# Nanobody design against a bacterial YCII-related domain-containing protein

Target: MKKGDKLFVRIDYKNNELETTSQDFQDHVEYLKGVAAERYFVGGGFNNATSGMIIFEAKDLEDAKLISQKDPIIERNLYTTEVYEWELLILSDF

Starting nanobody (both chains are numbered sequentially): QVQLVESGGGLVQVGGSLRLSCVVSGSDISLVNVGWYRQAPGKRREMVADILYDGDIYYAGSVKGRFTISRDNAKKTSYLQMNNVKPEDTGVYYCRLFFWGGYWGQGTQVTVSS

Modelled complex:
């Protein structure tokens, strides 16, 4: 990765009105593993919030939103999501 | 809503045993990560034991061989069996679920005295 590269950031927000089952989470993990197999991808849940985030490659913002919408936890309205195009500005020298 | 309630904390003598329980409401606990963490005053919260969604179990080195994590999915309950406790085991113990975000209980105090 280098300055000026573009990635997409997806941030999820739990719908507290609905119950999320273990099967929902398994379906979510399986979906994201499939997405990650095809591209640069980092994802995880926040330890201090009931939410998660991914950073991933996509063709454009519309593609990133489509990829995100197909995630079972988003499709089933268990979480809502925001997707941003993120231009890299500051990187460590390590 | 997902809620976690720990119980079983209290005063225990060095070398003694204590069993902590965490009852979960608002979610089942199969196919997710289930864990116990602890925090001593002035220190960071640290992992004690985890059961991962794939069934693997991990322990902090300081408790391995003395503590046992388990779960009863039907009762939606996670357990931490603490044996041969030491003064350094004193702290607030938190149960955790992790499945696209973390859910934490309020904690239960464990105090190890001589």
């Amino acid at each position: 990765m280098k300055k000026g590269d573009k990635l997409f950031v997806r941030i999820d927000y739990k719908n507290n009105e609905l119950e999320t089952t273990s099967q929902d989470f398994q379906d979510h993990v399986e979906y994201l593993k499939g997405v990650a197999a095809e591209r640069y991808f980092v994802g995880g849940g926040f330890n201090n919030a009931t939410s998660g985030m991914i950073i991933f490659e996509a063709k454009d913002l519309e593609d990133a939103k489509l990829i995100s919408q197909k995630d079972p936890i988003i499709e089933r309205n268990l979480y809502t999501t925001e997707v941003y195009e993120w231009e890299l500005l500051i990187l460590s020298d390590f | 809503q997902v809620q976690l309630v720990e119980s079983g904390g209290g005063l225990v003598q060095v070398g003694g045993s204590l069993r902590l329980s965490c009852v979960v409401s608002g979610s089942d606990i199969s196919l997710v990560n289930v864990g116990w963490y602890r925090q001593a005053p002035g220190k960071r919260r640290e992992m004690v034991a985890d059961i991962l969604y794939d069934g693997d179990i991990y322990y902090a080195g300081s408790v391995k061989g003395r503590f046992t994590i388990s779960r009863d999915n039907a009762k939606k309950t996670s357990y931490l069996q603490m044996n041969n406790v030491k003064p350094e085991d004193t702290g607030v113990y938190y149960c955790r679920l992790f499945f696209w975000g973390g859910y934490w209980g309020q904690g239960t105090q464990v105090t190890v005295s001589s």

All structures and binding outcomes here come from computation, not measurement.

## The tip of CDR3

Round 1 tests G101D in CDR3, and predicted affinity declines from the starting design, our first reference. Binder Gly101 forms a backbone hydrogen bond with target Ser51, while the aspartate variant has no reliable pose. This close backbone approach may leave little room for a side chain.

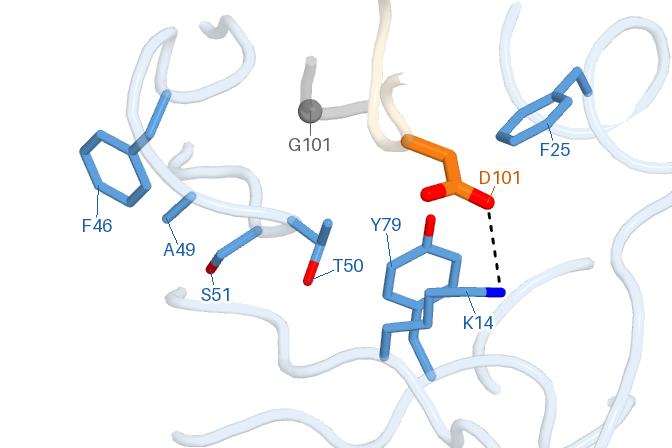
G101D near target Thr50 and Ser51, with the old side chain gray, the new one orange and target residues blue. Each close-up shows one of several predicted models, with close polar atoms joined by dashes; the text follows the consensus of the predictions, so the two can differ.

In round 2, R96W+G101T, both in CDR3, likely weakens engagement sharply. The reference uses Arg96 to hydrogen-bond to target Asn47 and Gly101 to pair with Ser51. The variant cannot be placed confidently, and either substitution could be responsible.

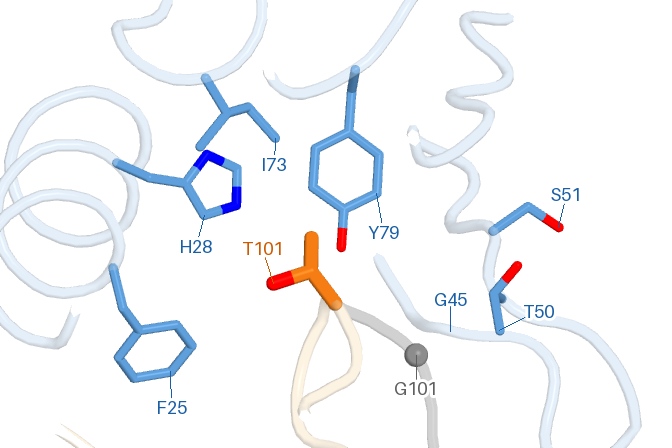
G101T near target Thr50, Ser51 and Tyr79.

With W100T in round 3, the binder is predicted to associate much less readily. CDR3's Trp100 hydrogen-bonds to target Asp12 and lies among Phe25, His28, Leu32, Ile54, Ile73 and Tyr79, against the strand glycines 44 and 52. Threonine is probably too small to fill this largely hydrophobic pocket, and no dependable pose emerges.

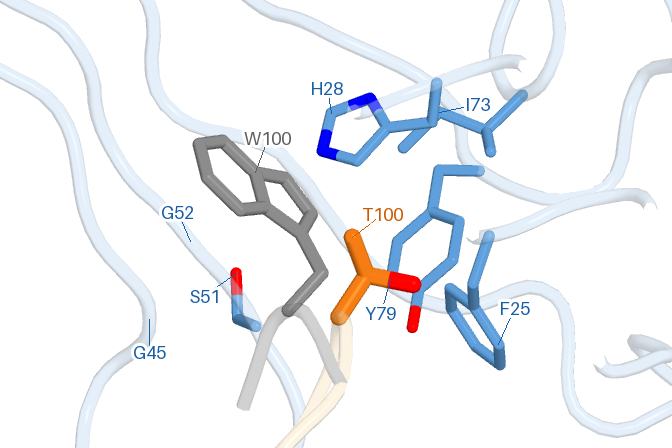
W100T overlaid on the reference pose, with target His28, Ile73 and Tyr79.

## The Phe25 helix and the Gly45 strand

Round 4, L31F+F98H+G102A, yields a binder predicted to grip more firmly, and it becomes the reference. In CDR1, Leu31 touches target Ser22 and Gln26; phenylalanine also covers Phe25 and Val29 on that helix. In CDR3, Phe98 only rests against target Gly45, whereas histidine adds hydrogen bonds to its backbone and to Asn47. Ala102 keeps glycine's backbone bonds with target Phe46 and Ala49 and adds contact with Asn47. Each change could plausibly help, but none is isolated.

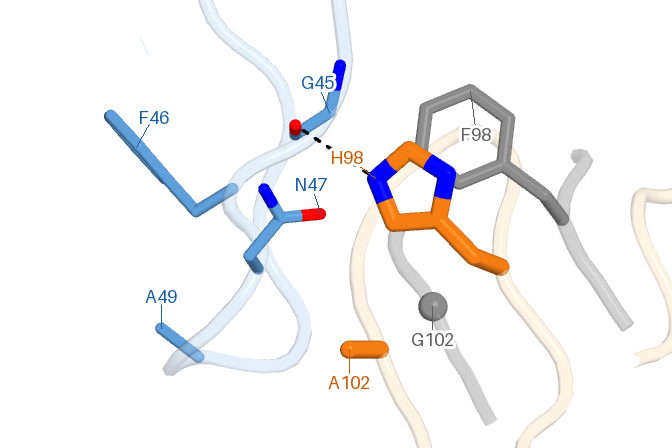
G102A and F98H beside target Gly45, Phe46, Asn47 and Ala49.

If the binder takes V32N in CDR1, as in round 5, the complex is expected to form about as readily. Val32 lies against target Phe25, which asparagine only grazes, so this contact seems dispensable. The reference keeps valine.

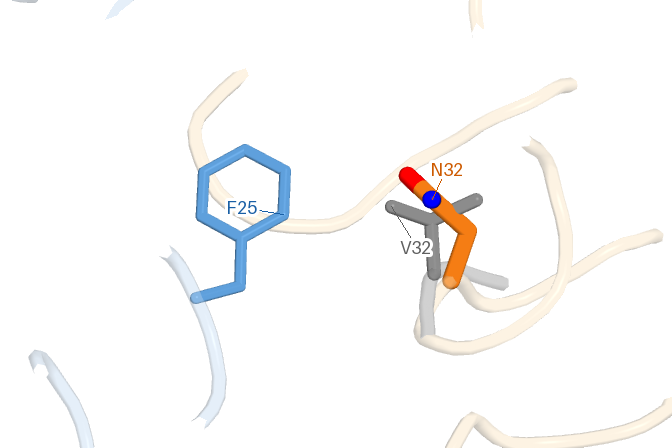
V32N beside target Phe25.

## The pocket beside Asp12

Round 6 combines F31L+H98P+W100Y, and predicted affinity falls steeply. The binder gives up Phe31's broad helix contact, His98's hydrogen bonds and Trp100's fit in the pocket, and its pose is uncertain. Proline also lacks a backbone NH and could distort CDR3, but the causes cannot be separated.

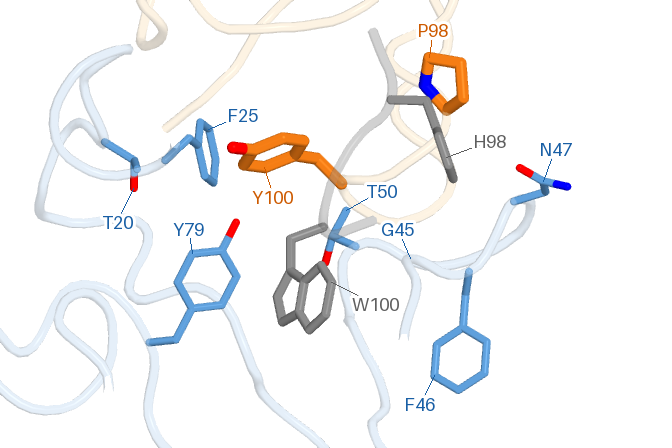
W100Y and H98P overlaid on the reference pose, with target Gly45, Asn47 and Tyr79.

Round 7 tries W100T on the current reference, and engagement likely fades dramatically. Again there is no trustworthy pose. The contacts gained in round 4 apparently cannot replace the indole's packing and its bond to target Asp12.

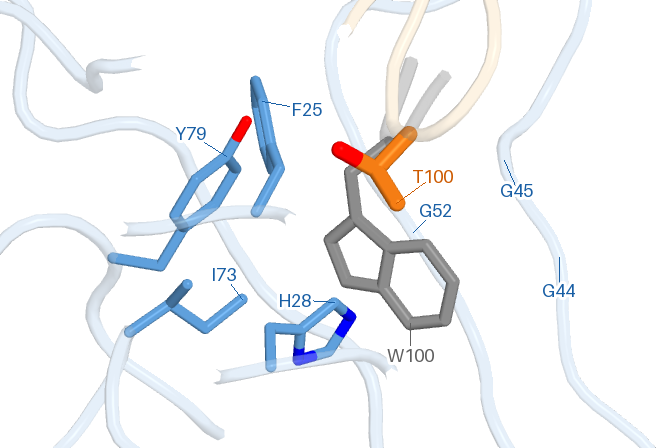
W100T overlaid on the reference pose, with target Gly44, Gly52 and Tyr79.

The H98T+F99V+W100N variant of round 8 is predicted to associate far less readily. In the reference, these consecutive CDR3 residues bond to target Gly45 and Asn47, lean on Phe25 and Val29, and fill the pocket. All the replacements are smaller, and the variant finds no convincing placement. Losing tryptophan might suffice, so this says little about positions 98 and 99.

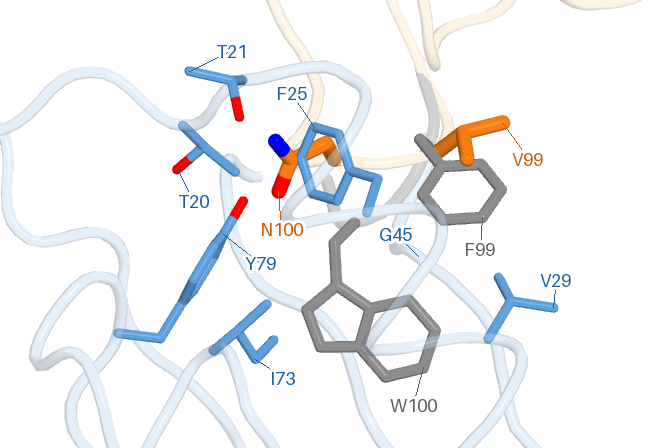
W100N and F99V overlaid on the reference pose, with target Phe25, Val29 and Tyr79.

## CDR1 and the region around Ser22

Round 9's S27G gives a predicted grip about as firm as before. CDR1's Ser27 only brushes target Glu19 and Thr20, and glycine brushes Glu19. A side chain this peripheral probably contributes little, and the reference is unchanged.

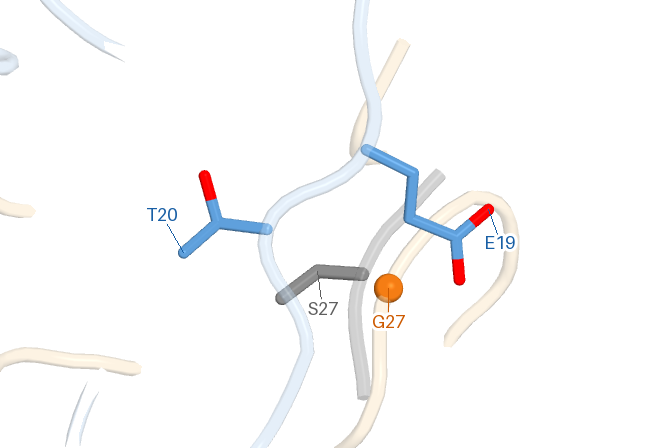
S27G near target Glu19 and Thr20.

With F31L+W100Y in round 10, the complex is expected to form much less readily, and no reliable pose is found. The starting design accommodates Leu31 against the target helix, so suspicion falls on Tyr100. Though aromatic, tyrosine may match neither the indole's shape nor its bond to target Asp12; it is never tested alone.

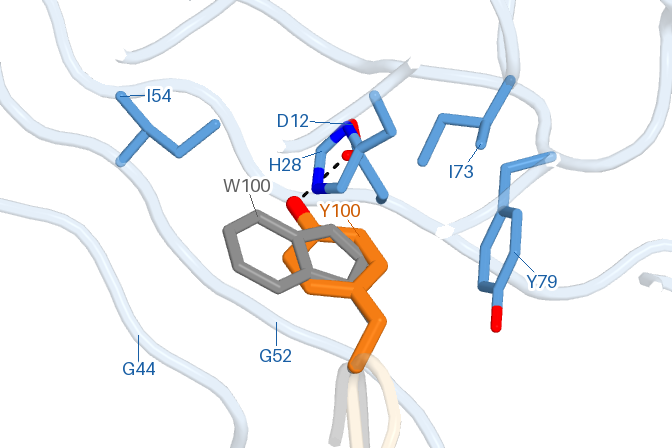
W100Y among target Asp12, His28, Ile54, Ile73 and Tyr79.

For F31Y in round 11, predicted affinity is essentially level with the reference. Both rings cover target Ser22, Phe25, Gln26 and Val29, and the hydroxyl finds no hydrogen-bond partner on the target. Phe31 stays.

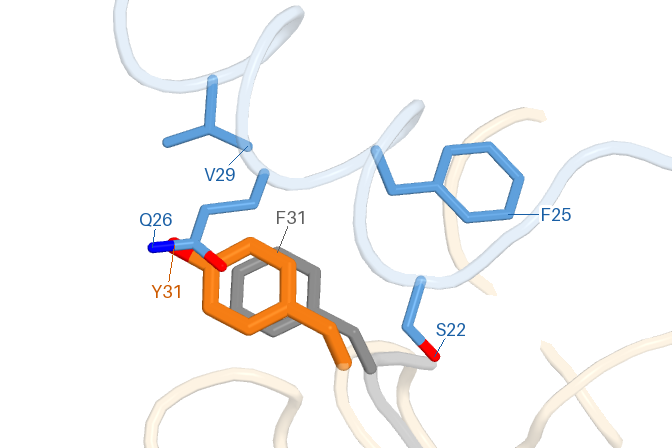
F31Y against target Ser22, Phe25, Gln26 and Val29.

## The Phe46–Ala49 loop

Round 12 makes H98N, and engagement likely intensifies. Asparagine keeps histidine's hydrogen bonds to target Asn47 and the Gly45 backbone and adds one to the Phe46 backbone. Binder framework residue Tyr37 also bonds to Asn47, although CDR1 loses contacts with Ser22. The compact amide seems to suit this polar edge better than a ring, and the variant becomes the reference.

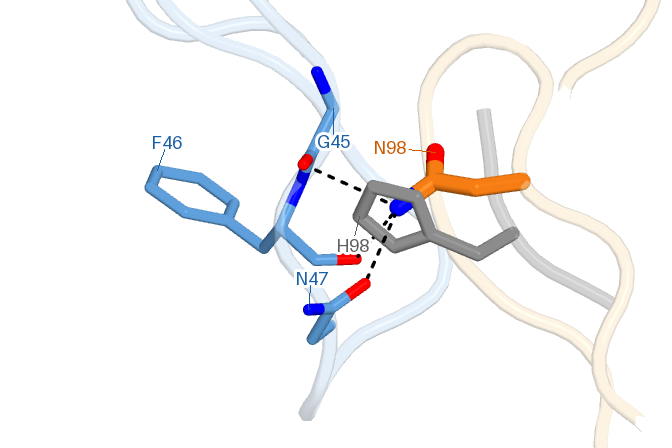
H98N beside target Gly45, Phe46 and Asn47.

In round 13, the A102L variant is predicted to associate far less readily. Ala102 sits against target Asn47, with its backbone bonded to Phe46 and Ala49. The leucine variant has no dependable pose, probably because a bulky side chain obstructs that close pairing.

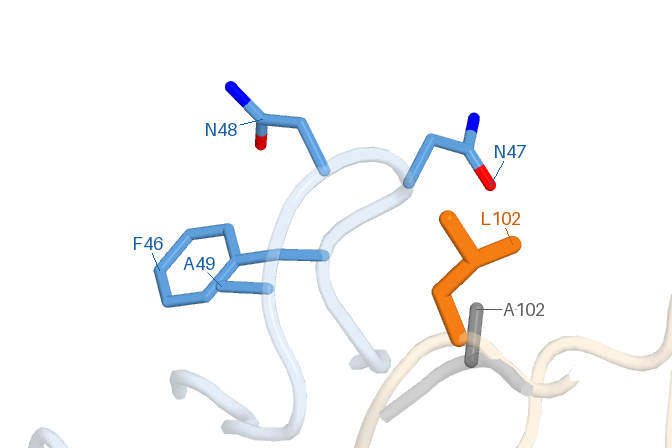
A102L beside target Phe46, Asn47, Asn48 and Ala49.

Round 14, S30L+A102W, yields a much looser predicted grip and no credible pose. CDR1's Ser30 hardly reaches target Ser22 in this reference, whereas Ala102 fits closely against the loop. Given the previous round, crowding by tryptophan is the likelier cause, though Leu30 may contribute.

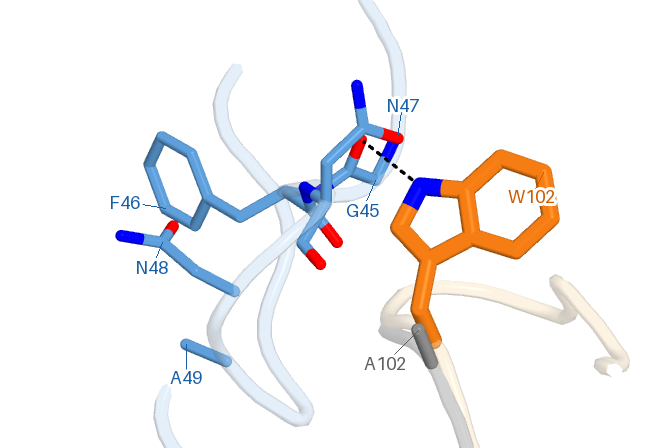
A102W beside the target segment from Gly45 to Ala49.

## Around Phe25 and the flanks of CDR3

If the binder takes V32F+Y103R, as in round 15, the complex is expected to form less readily. Phe32 touches target Phe25 just as valine does. In CDR3, Tyr103 rests on target Thr50, while arginine loses that contact and brings positive charge close to target Lys14. Repulsion is a plausible explanation, although Phe32 is not ruled out.

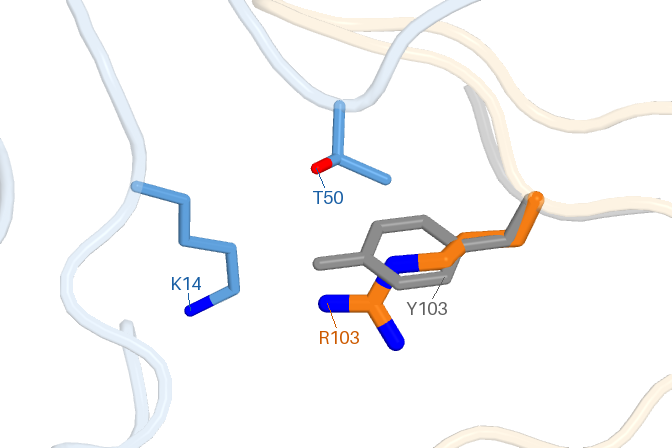
Y103R near target Lys14 and Thr50.

Round 16 tests V32N+W100I+Y103H, and predicted affinity declines. Asn32 draws away from target Phe25, and His103 preserves tyrosine's contact with Thr50. Ile100 still touches Phe25, His28 and Tyr79 but loses the Asp12 bond and the contacts with Leu32, Ile54 and Ile73. The partly emptied pocket is the likeliest cost.

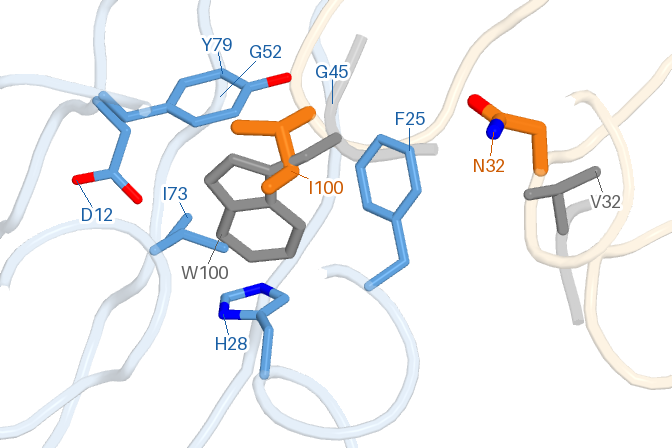
W100I and V32N with target Asp12, Phe25, His28 and Tyr79.

With V32N+F99L in round 17, engagement likely strengthens, and the variant becomes the reference. Binder Phe99 contacts target Thr20 and Phe25; leucine settles on Phe25 and Val29 and forms a backbone bond with Gly45. Asn32 again only skims Phe25, while binder Ser30 and Phe31 regain contacts with Ser22. V32N alone is neutral in round 5, which points toward a better fit of leucine, though that test uses an earlier reference.

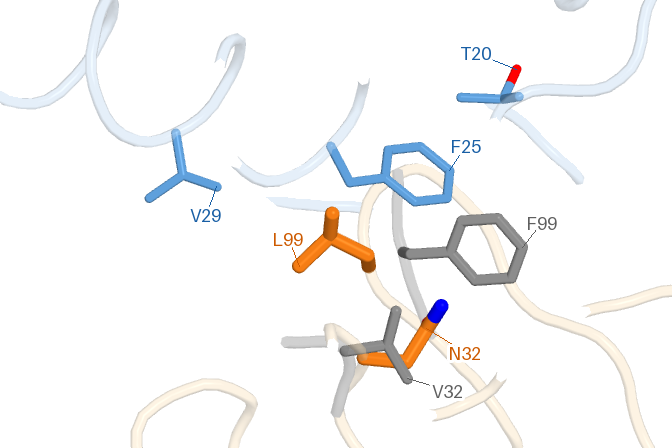
F99L and V32N near target Thr20, Phe25 and Val29.

Round 18's L99Q+A102S variant is predicted to associate much less readily. Gln99 keeps target Phe25 and makes a backbone bond to Tyr79, but loses leucine's contact with Val29 and its pairing with Gly45. Ser102 retains alanine's contacts and adds a bond to the Phe46 backbone, while binder Asn98 loses its bond to Asn47. A polar side chain on a hydrophobic patch may be the problem, but neither substitution is isolated.

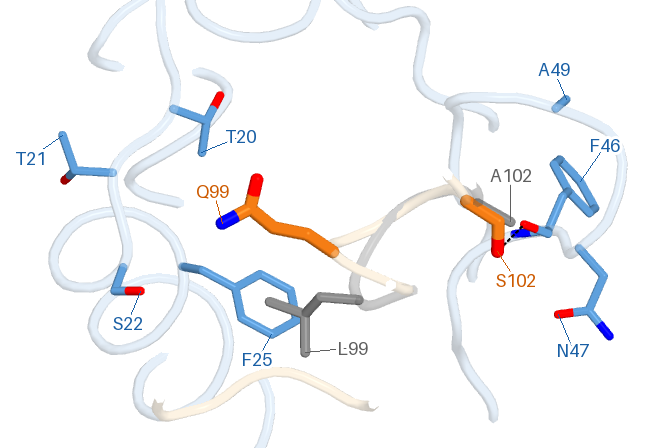
A102S and L99Q with target Phe25, Phe46, Asn47 and Ala49.

In round 19, D28G+N98L gives a far weaker predicted grip. CDR1's Asp28 hydrogen-bonds to target Ser22, which glycine scarcely reaches. Leu98 still lies against target Gly45 but cannot reproduce the amide's bonds to that backbone and Asn47. Binder Phe31 also slips off Ser22 and Phe25, so losses in both CDRs may contribute.

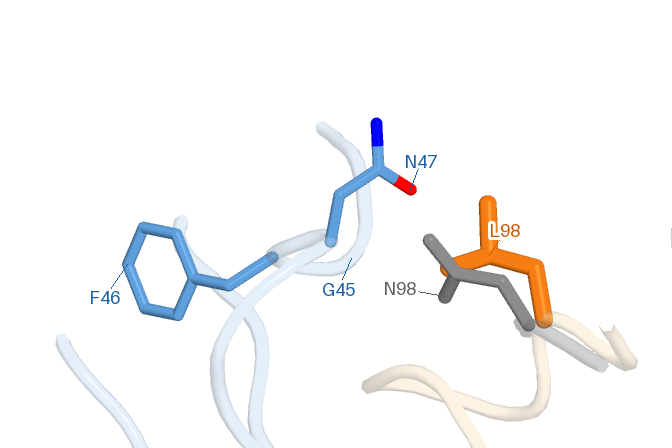
N98L beside target Gly45, Phe46 and Asn47.

## The complex as a whole

The best design is the round 17 reference, carrying L31F+V32N+F98N+F99L+G102A. It has a confidently modelled interface and is predicted to bind far better than the start.

Its sequence: QVQLVESGGGLVQVGGSLRLSCVVSGSDISFNNVGWYRQAPGKRREMVADILYDGDIYYAGSVKGRFTISRDNAKKTSYLQMNNVKPEDTGVYYCRLNLWGAYWGQGTQVTVSS

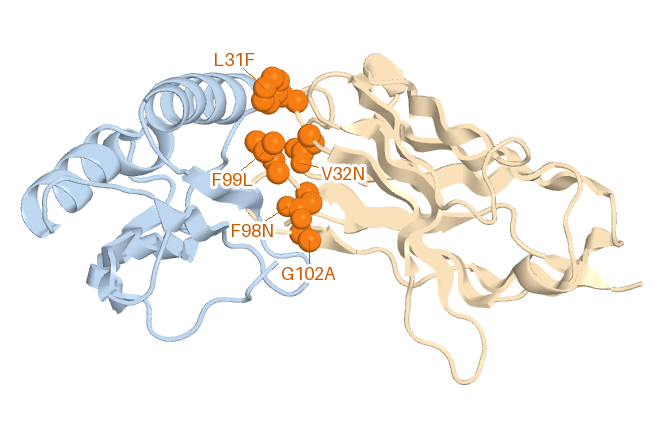
The whole final complex, with the target pale blue, the binder pale orange and side chains that differ from the start as orange spheres.

## What the target wants from a binder

The predictions favor tryptophan at binder position 100, filling the pocket lined by target His28, Leu32, Ile54, Ile73 and Tyr79 and bonding to Asp12. Every variant that replaces it fares worse.

Along the target's Gly45–Ser51 stretch, they favor hydrogen bonds and a close backbone approach: asparagine at binder position 98, glycine at 101 and a residue as small as alanine at 102. Binder Arg96 and framework Trp104 also bond to target Asn47.

On the target helix, they favor hydrophobic cover for Phe25 and Val29, from phenylalanine or tyrosine at binder position 31 and probably leucine at 99. Binder Asp28 and Ser30 bond to Ser22, and CDR2's Tyr53 to Lys33. Binder positions 27 and 32 appear more forgiving.

The predictions argue against aspartate at 101 and bulk at 102. On evidence from combined substitutions only, they also discourage glutamine at 99, removing the hydrogen-bonding side chains at 28 and 98, and placing positive charge at 103 beside target Lys14.